Side-chain changes in a minibinder against the AGAP1 GLD domain

The target is the GLD domain of Xenopus laevis Arf-GAP with GTPase, ANK repeat and PH domain-containing protein 1 (AGAP1).

Target sequence: RSVPELKVGIVGNLASGKSALVHRYLTGTYVQEESPEGGRFKKEIVVDGQSYLLLIRDEGGPPEAQFAMWVDAVIFVFSLEDEISFQTVYHYYSRLANYRNTSEIPMVLVGTQDAISGSNPRVIDDSRARKLSNDLKRCTYYETCATYGLNVERVFQDVAQKIVATRKKQQLSIG

Starting minibinder: MSEEDRQLLAYFLEIYRFDAEQLRAGGDAAEIRENQRGLLRTIRRRSREAYREARRRLREEAAQ

A model of the two together, with the target as the first chain:
């Protein structure tokens, strides 16, 4: 008996904190080291009482055609102290839009807190993050902390829910 | 330059040029220029060496 699969792409530059976000979700622990090659991971998740296999693909660079056609949903990640990582989200979104109609792809936006410190203060305020969320088809925005687990499970649960909802809508349209 | 600085510089230049493309495509000039200033502040804070190299390359591009 096979479990249905949900395909999630994680998109952001290496300074975004995306690898720590994924690692925390998979293991419940924090690792500061980034993975330049990214990776592919699996975790069982329950949505509306049903089991799914969440396939997570962490990309090290801009979305390319194979990645764009593979995903059911995308999580965009930037770091709240890093302007370059923040603006990279919009650039990578535009690259994804070259391959897919982004109105049809569930999206979630994540601002990571892990790198904020006294010497490295937050530079992306709430209004700027929400404007980016609005520009990305009003996608849901979360702030996360992989060190403490803040909102980490919520992000993955939400994106999985959005995929399931999209599939149910498509099934009704066929019927 | 360290490998970290090279990566920082590469990311900075990619996004700075993307903003410049949006400006030429008729985007909101005030917003885009503010975004570019934010990129410059960030690279300067993170690495003075990468910042100097970024400024050098941008000046060369403007001279063409």

Nothing here comes from a binding experiment: every structure and outcome is a prediction.

Can the binder substitution p.Asn35Leu improve on the starting design? Yes, it is predicted to bind better, and it becomes the reference, the best design so far on which each step builds. This second-helix position keeps its packing and backbone hydrogen bond with target Gln87, so a nonpolar side chain may simply sit more comfortably there.

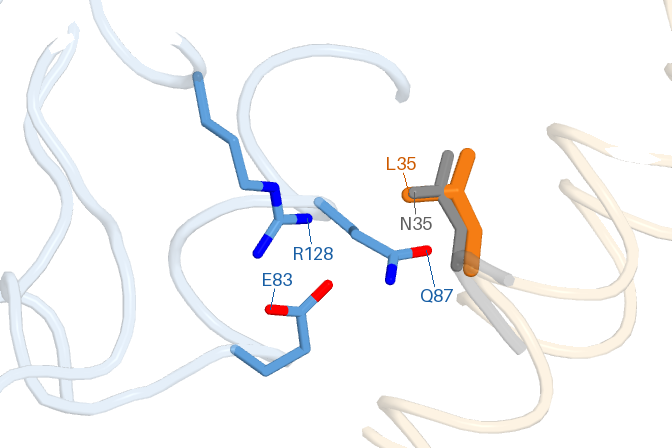
The p.Asn35Leu site, with the old side chain in gray, the new one in orange, and target Glu83, Gln87 and Arg128 in blue. In every panel, a dashed line is a polar contact in that particular model; the discussion ignores those that don't recur across predictions.

Is the p.Arg46His version a better binder than the reference? No, it is predicted to be far poorer, with no reliable bound pose. Arg46, on the binder's second helix, forms a salt bridge with target Asp82, which a shorter, mostly neutral histidine probably cannot replace.

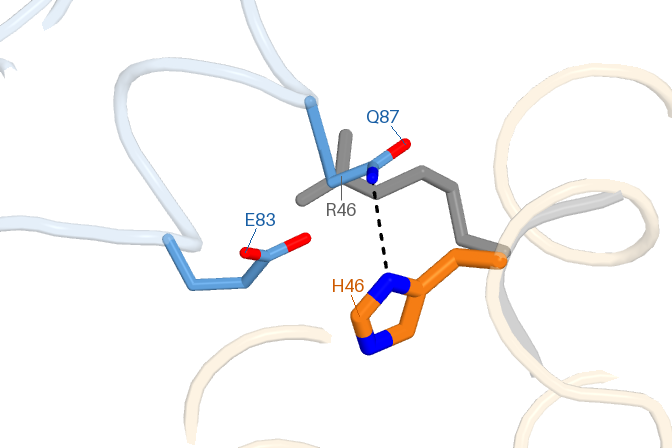
The p.Arg46His site with target Glu83 and Gln87, the old binder overlaid on the new pose.

Is p.Phe18Gln/p.Asp19Tyr/p.Arg45Asn/p.Arg46Asn expected to raise or lower affinity? To lower it sharply, leaving the binder's placement uncertain. In the reference, binder Phe18 rests against target Tyr90, His91 and Ser94, and binder Arg45 hydrogen-bonds to target Asn120. Losing the charge at 46 is a plausible cause, but the substitutions cannot be separated.

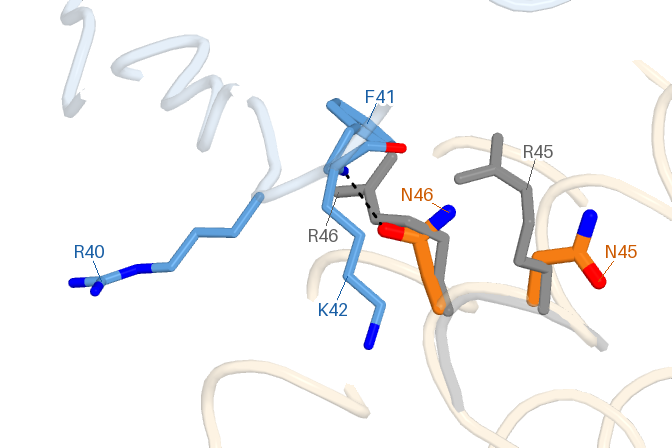
The p.Arg45Asn/p.Arg46Asn sites with target Arg40, Phe41 and Lys42, the old binder overlaid on the new pose.

Does p.Tyr11Gln deserve priority when choosing binders to make? Not particularly, as predicted binding is about unchanged. This first-helix position still touches target Asn13 but loses its packing and hydrogen bond with neighboring Leu14. Gains elsewhere, including binder Phe12 against target Ile84, may compensate.

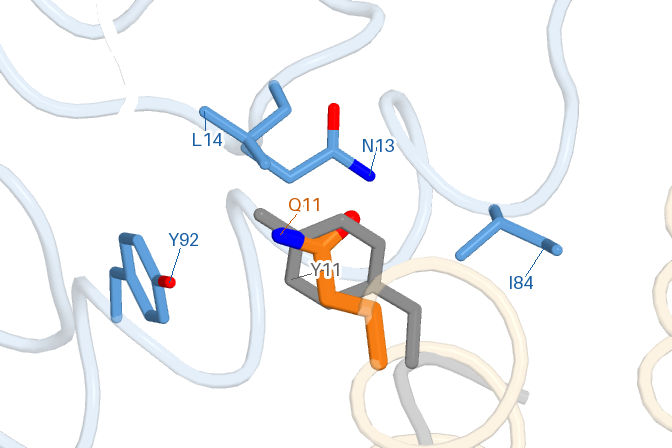
The p.Tyr11Gln site with target Asn13, Leu14, Ile84 and Tyr92.

Can p.Asp19Tyr out-bind the reference? No, the prediction is a tie. Tyrosine packs against and hydrogen-bonds to target Gln87, which aspartate only grazes. However, binder Glu14 loses its hold on target His91, perhaps cancelling the gain.

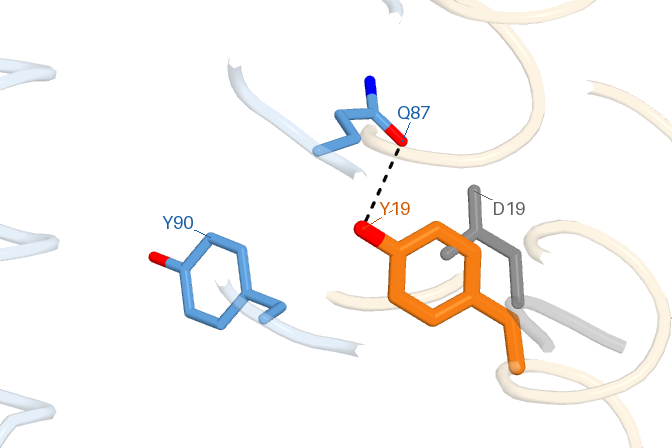
The p.Asp19Tyr site with target Gln87 and Tyr90.

Does p.Glu14Lys make a better binder? No, a much poorer one is predicted, without a dependable pose. Glu14, on the binder's first helix, leans on and hydrogen-bonds to target His91. Reversing its charge may disrupt that contact and repel the target's nearby Arg95.

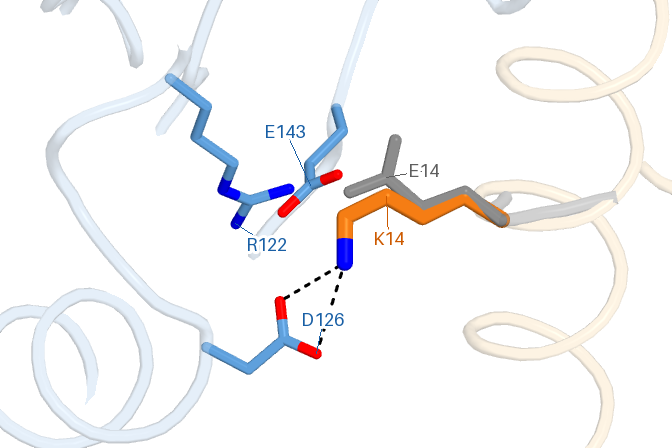
The p.Glu14Lys site with target Arg122, Asp126 and Glu143, the old binder overlaid on the new pose.

Should we expect p.Phe18Tyr to enhance or reduce affinity? A slight reduction is expected. Both rings lie against Tyr90, His91 and Ser94 on the target's helix, so the contacts do not explain the hydroxyl's cost.

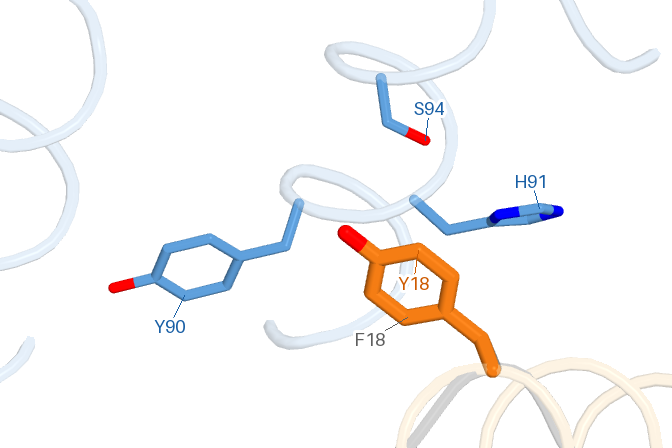
The p.Phe18Tyr site with target Tyr90, His91 and Ser94.

Is p.Arg46Tyr worth prioritizing? No, predicted binding falls steeply, and no convincing complex emerges. Like histidine, tyrosine puts a ring in place of the positive group that pairs with target Asp82, again suggesting that the charge matters.

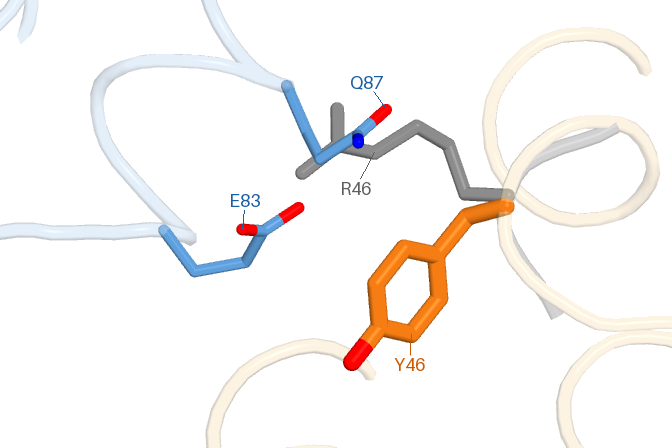
The p.Arg46Tyr site with target Glu83 and Gln87, the old binder overlaid on the new pose.

Can p.Glu4Arg/p.Ile15Val/p.Asp19Asn/p.Leu35Asn beat the reference? Yes, predicted binding improves, and all four are carried forward, including the return to Asn35. Binder Asn19 gains a hydrogen bond to target Gln87. The smaller Val15 stays against target Gln87 and Thr88 but leaves His91, while binder position 4 has no steady partner before or after. No single substitution can take the credit.

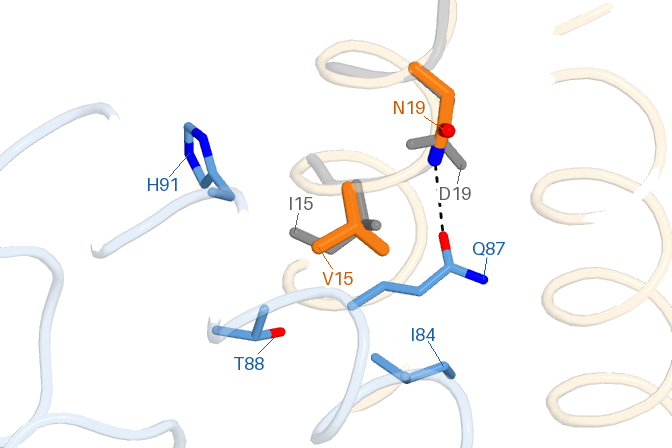
The p.Ile15Val/p.Asp19Asn sites with target Ile84, Gln87, Thr88 and His91.

Is p.Val15His an improvement on this new reference? No, it is computed to bind far worse and cannot be placed reliably. Binder Val15 sits against target Gln87 and Thr88, where a bulkier, polar ring probably does not fit.

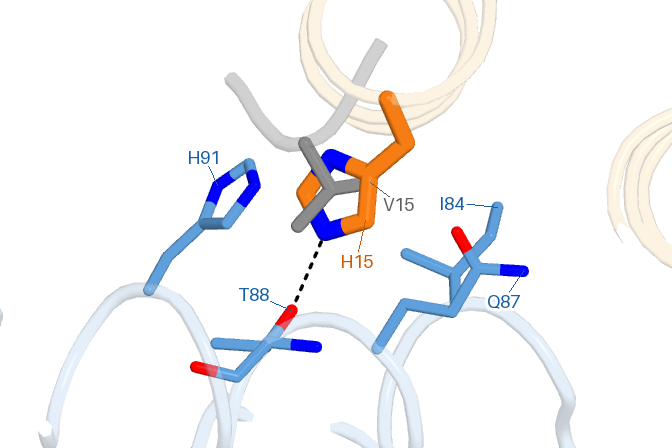
The p.Val15His site with target Ile84, Gln87, Thr88 and His91.

Is p.Tyr11Glu expected to strengthen or weaken binding? To strengthen it slightly, so it joins the reference. Glutamate gives up packing on target Leu14 but keeps the hydrogen bond to its backbone and adds one to target Asn13. Binder Glu14 also gains a salt bridge with target Arg95. These polar contacts may outweigh the lost ring.

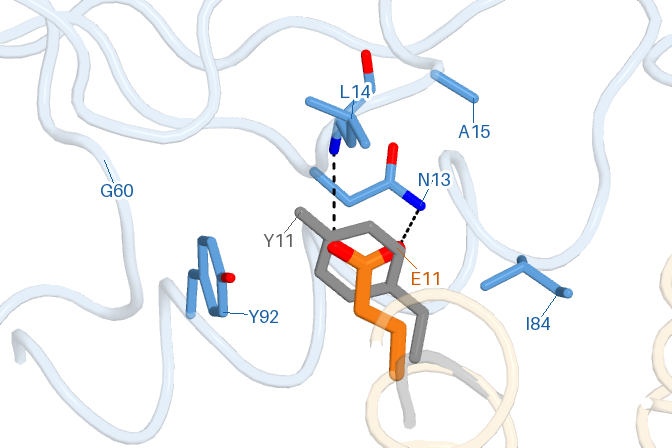
The p.Tyr11Glu site with target residues including Asn13, Leu14 and Ala15.

Should p.Phe18Asn move up the list to make? There is no particular reason, since modelled binding holds level. Packing against target Tyr90, His91 and Ser94 dwindles to a brush with His91. New contacts, from binder Asn35 to target Arg128 and binder Arg45 to target Glu81, may make up the difference.

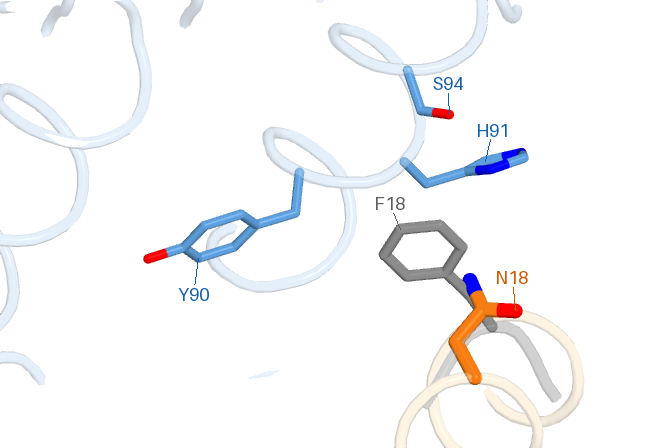
The p.Phe18Asn site with target Tyr90, His91 and Ser94.

Can p.Glu14Gln out-bind the reference? No, they are predicted to tie. Glutamine stays against target His91 but loses the salt bridge to Arg95. That bridge therefore looks dispensable, and lysine's earlier penalty more likely reflects added positive charge than lost negative charge.

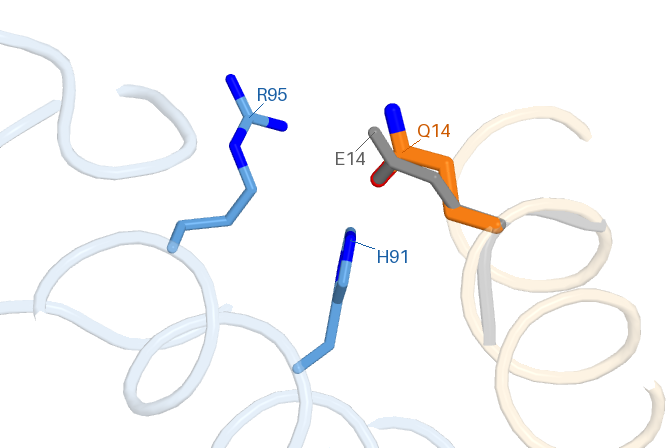
The p.Glu14Gln site with target His91 and Arg95.

Is the p.Val15Gln/p.Phe18Ser/p.Thr42Tyr/p.Ile43Val version the better binder? No, it is predicted to be far poorer, with no trustworthy pose. In the reference, binder Thr42 nestles against target Asp82 and Ile84 and hydrogen-bonds to the Glu83 backbone, while binder Ile43 hardly reaches the target. Crowding at 42 or polarity at 15 could be responsible, though neither is isolated.

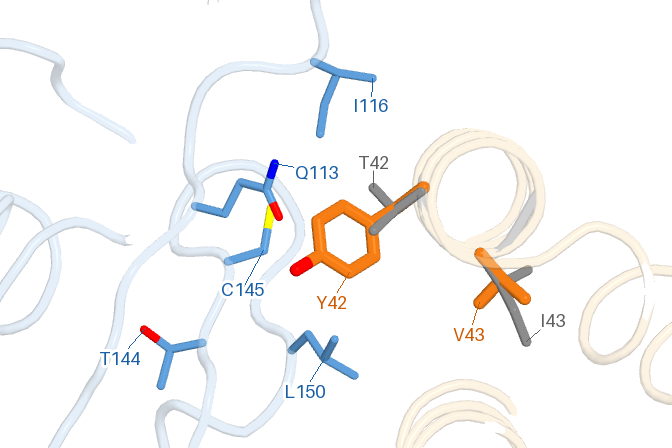
The p.Thr42Tyr/p.Ile43Val sites with target residues including Gln113, Ile116 and Thr144, the old binder overlaid on the new pose.

Which way is p.Glu11Val/p.Phe12Leu/p.Thr42Ala/p.Arg46Lys expected to move affinity? Slightly down. Binder Leu12 and Ala42 still touch target Ile84, and Lys46 pairs with target Asp82. The hydrogen bonds from binder positions 11 and 42 disappear, as do Glu14's contacts, which together may account for the dip.

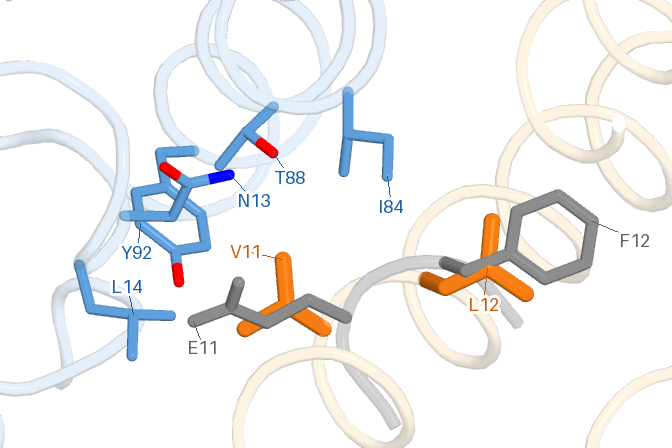
The p.Glu11Val/p.Phe12Leu sites with target residues including Asn13, Leu14 and Ile84.

Does p.Arg46Lys alone merit priority? Yes, predicted binding rises slightly, and it is carried forward. Lysine keeps arginine's salt bridges to target Glu81 and Asp82 and adds packing on Asp82, while binder Arg45 gains a bridge to Glu81. This acidic loop seems to accept either positive side chain, which points to the other substitutions for the previous step's dip.

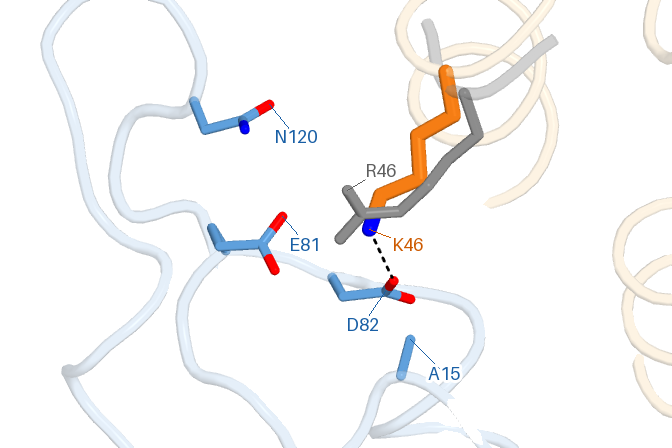
The p.Arg46Lys site with target Ala15, Glu81, Asp82 and Asn120.

Can p.Phe18Leu/p.Asn19Tyr/p.Asn35Leu/p.Leu39Ile outdo the updated reference? No, it falls far short in the prediction, and its pose is uncertain. It removes the amides of binder Asn19 and Asn35, both hydrogen-bonded to target Gln87, and reshapes the packing residues at 18 and 39. Leu35 and Tyr19 are tolerated in earlier designs, so context or the other substitutions may be at fault.

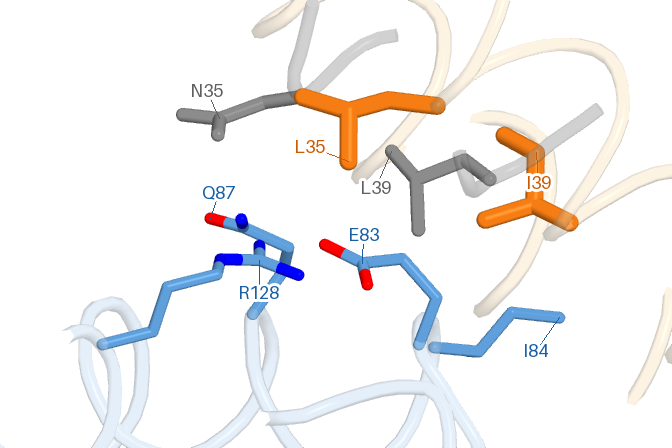
The p.Asn35Leu/p.Leu39Ile sites with target Glu83, Ile84, Gln87 and Arg128.

With Lys46 in place, does p.Phe18Asn make a better binder? No, it is computed to be on par. Again the ring's packing gives way to a faint contact with target His91, and binder Asn35 gains a possibly compensating hydrogen bond to target Arg128.

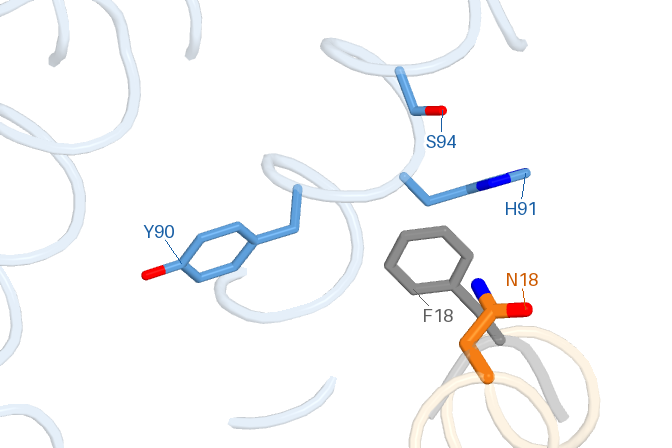
The p.Phe18Asn substitution beside target Tyr90, His91 and Ser94.

Is p.Leu39Lys expected to enhance or reduce affinity? To reduce it greatly, with no credible bound arrangement. Leu39, on the binder's second helix, packs against target Glu83, Ile84 and Gln87. Burying a charge there is probably costly, even with acidic residues nearby.

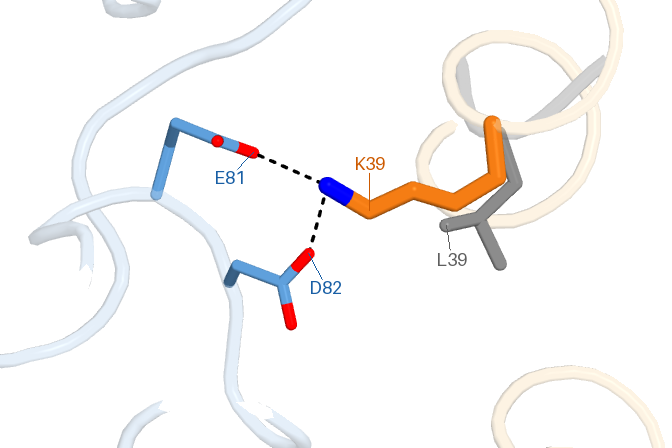
The p.Leu39Lys site with target Glu81 and Asp82, the old binder overlaid on the new pose.

The best design in the series carries p.Glu4Arg/p.Tyr11Glu/p.Ile15Val/p.Asp19Asn/p.Arg46Lys. It is predicted to bind far better than the start, with a confidently modelled interface.

Final sequence: MSERDRQLLAEFLEVYRFNAEQLRAGGDAAEIRENQRGLLRTIRRKSREAYREARRRLREEAAQ

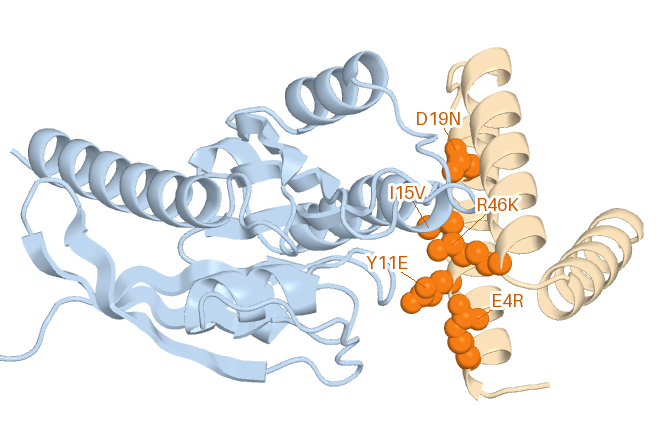
The final complex, with the target in pale blue, the binder in pale orange and side chains that differ from the start as orange spheres.

Against this target, the predictions favor a positive charge at binder position 46, lysine slightly ahead of arginine, facing target Glu81 and Asp82 with support from binder Arg45. Along the target helix bearing Ile84, Gln87 and Thr88, they favor aliphatic side chains: leucine at 39 and valine or isoleucine at 15. Around these, the best design places hydrogen-bonding groups, with Glu11 facing target Asn13 and Leu14, Asn19 and Asn35 facing target Gln87, and Thr42 facing the target's Glu83 backbone. Of these four, only Glu11 shows a benefit on its own.

Binder position 14 accepts glutamate or glutamine beside target His91, and position 18 does about as well with asparagine as with phenylalanine, though slightly worse with tyrosine. The predictions weigh most heavily against an uncharged residue at 46, lysine at 14 or 39, and a bulky polar side chain at 15.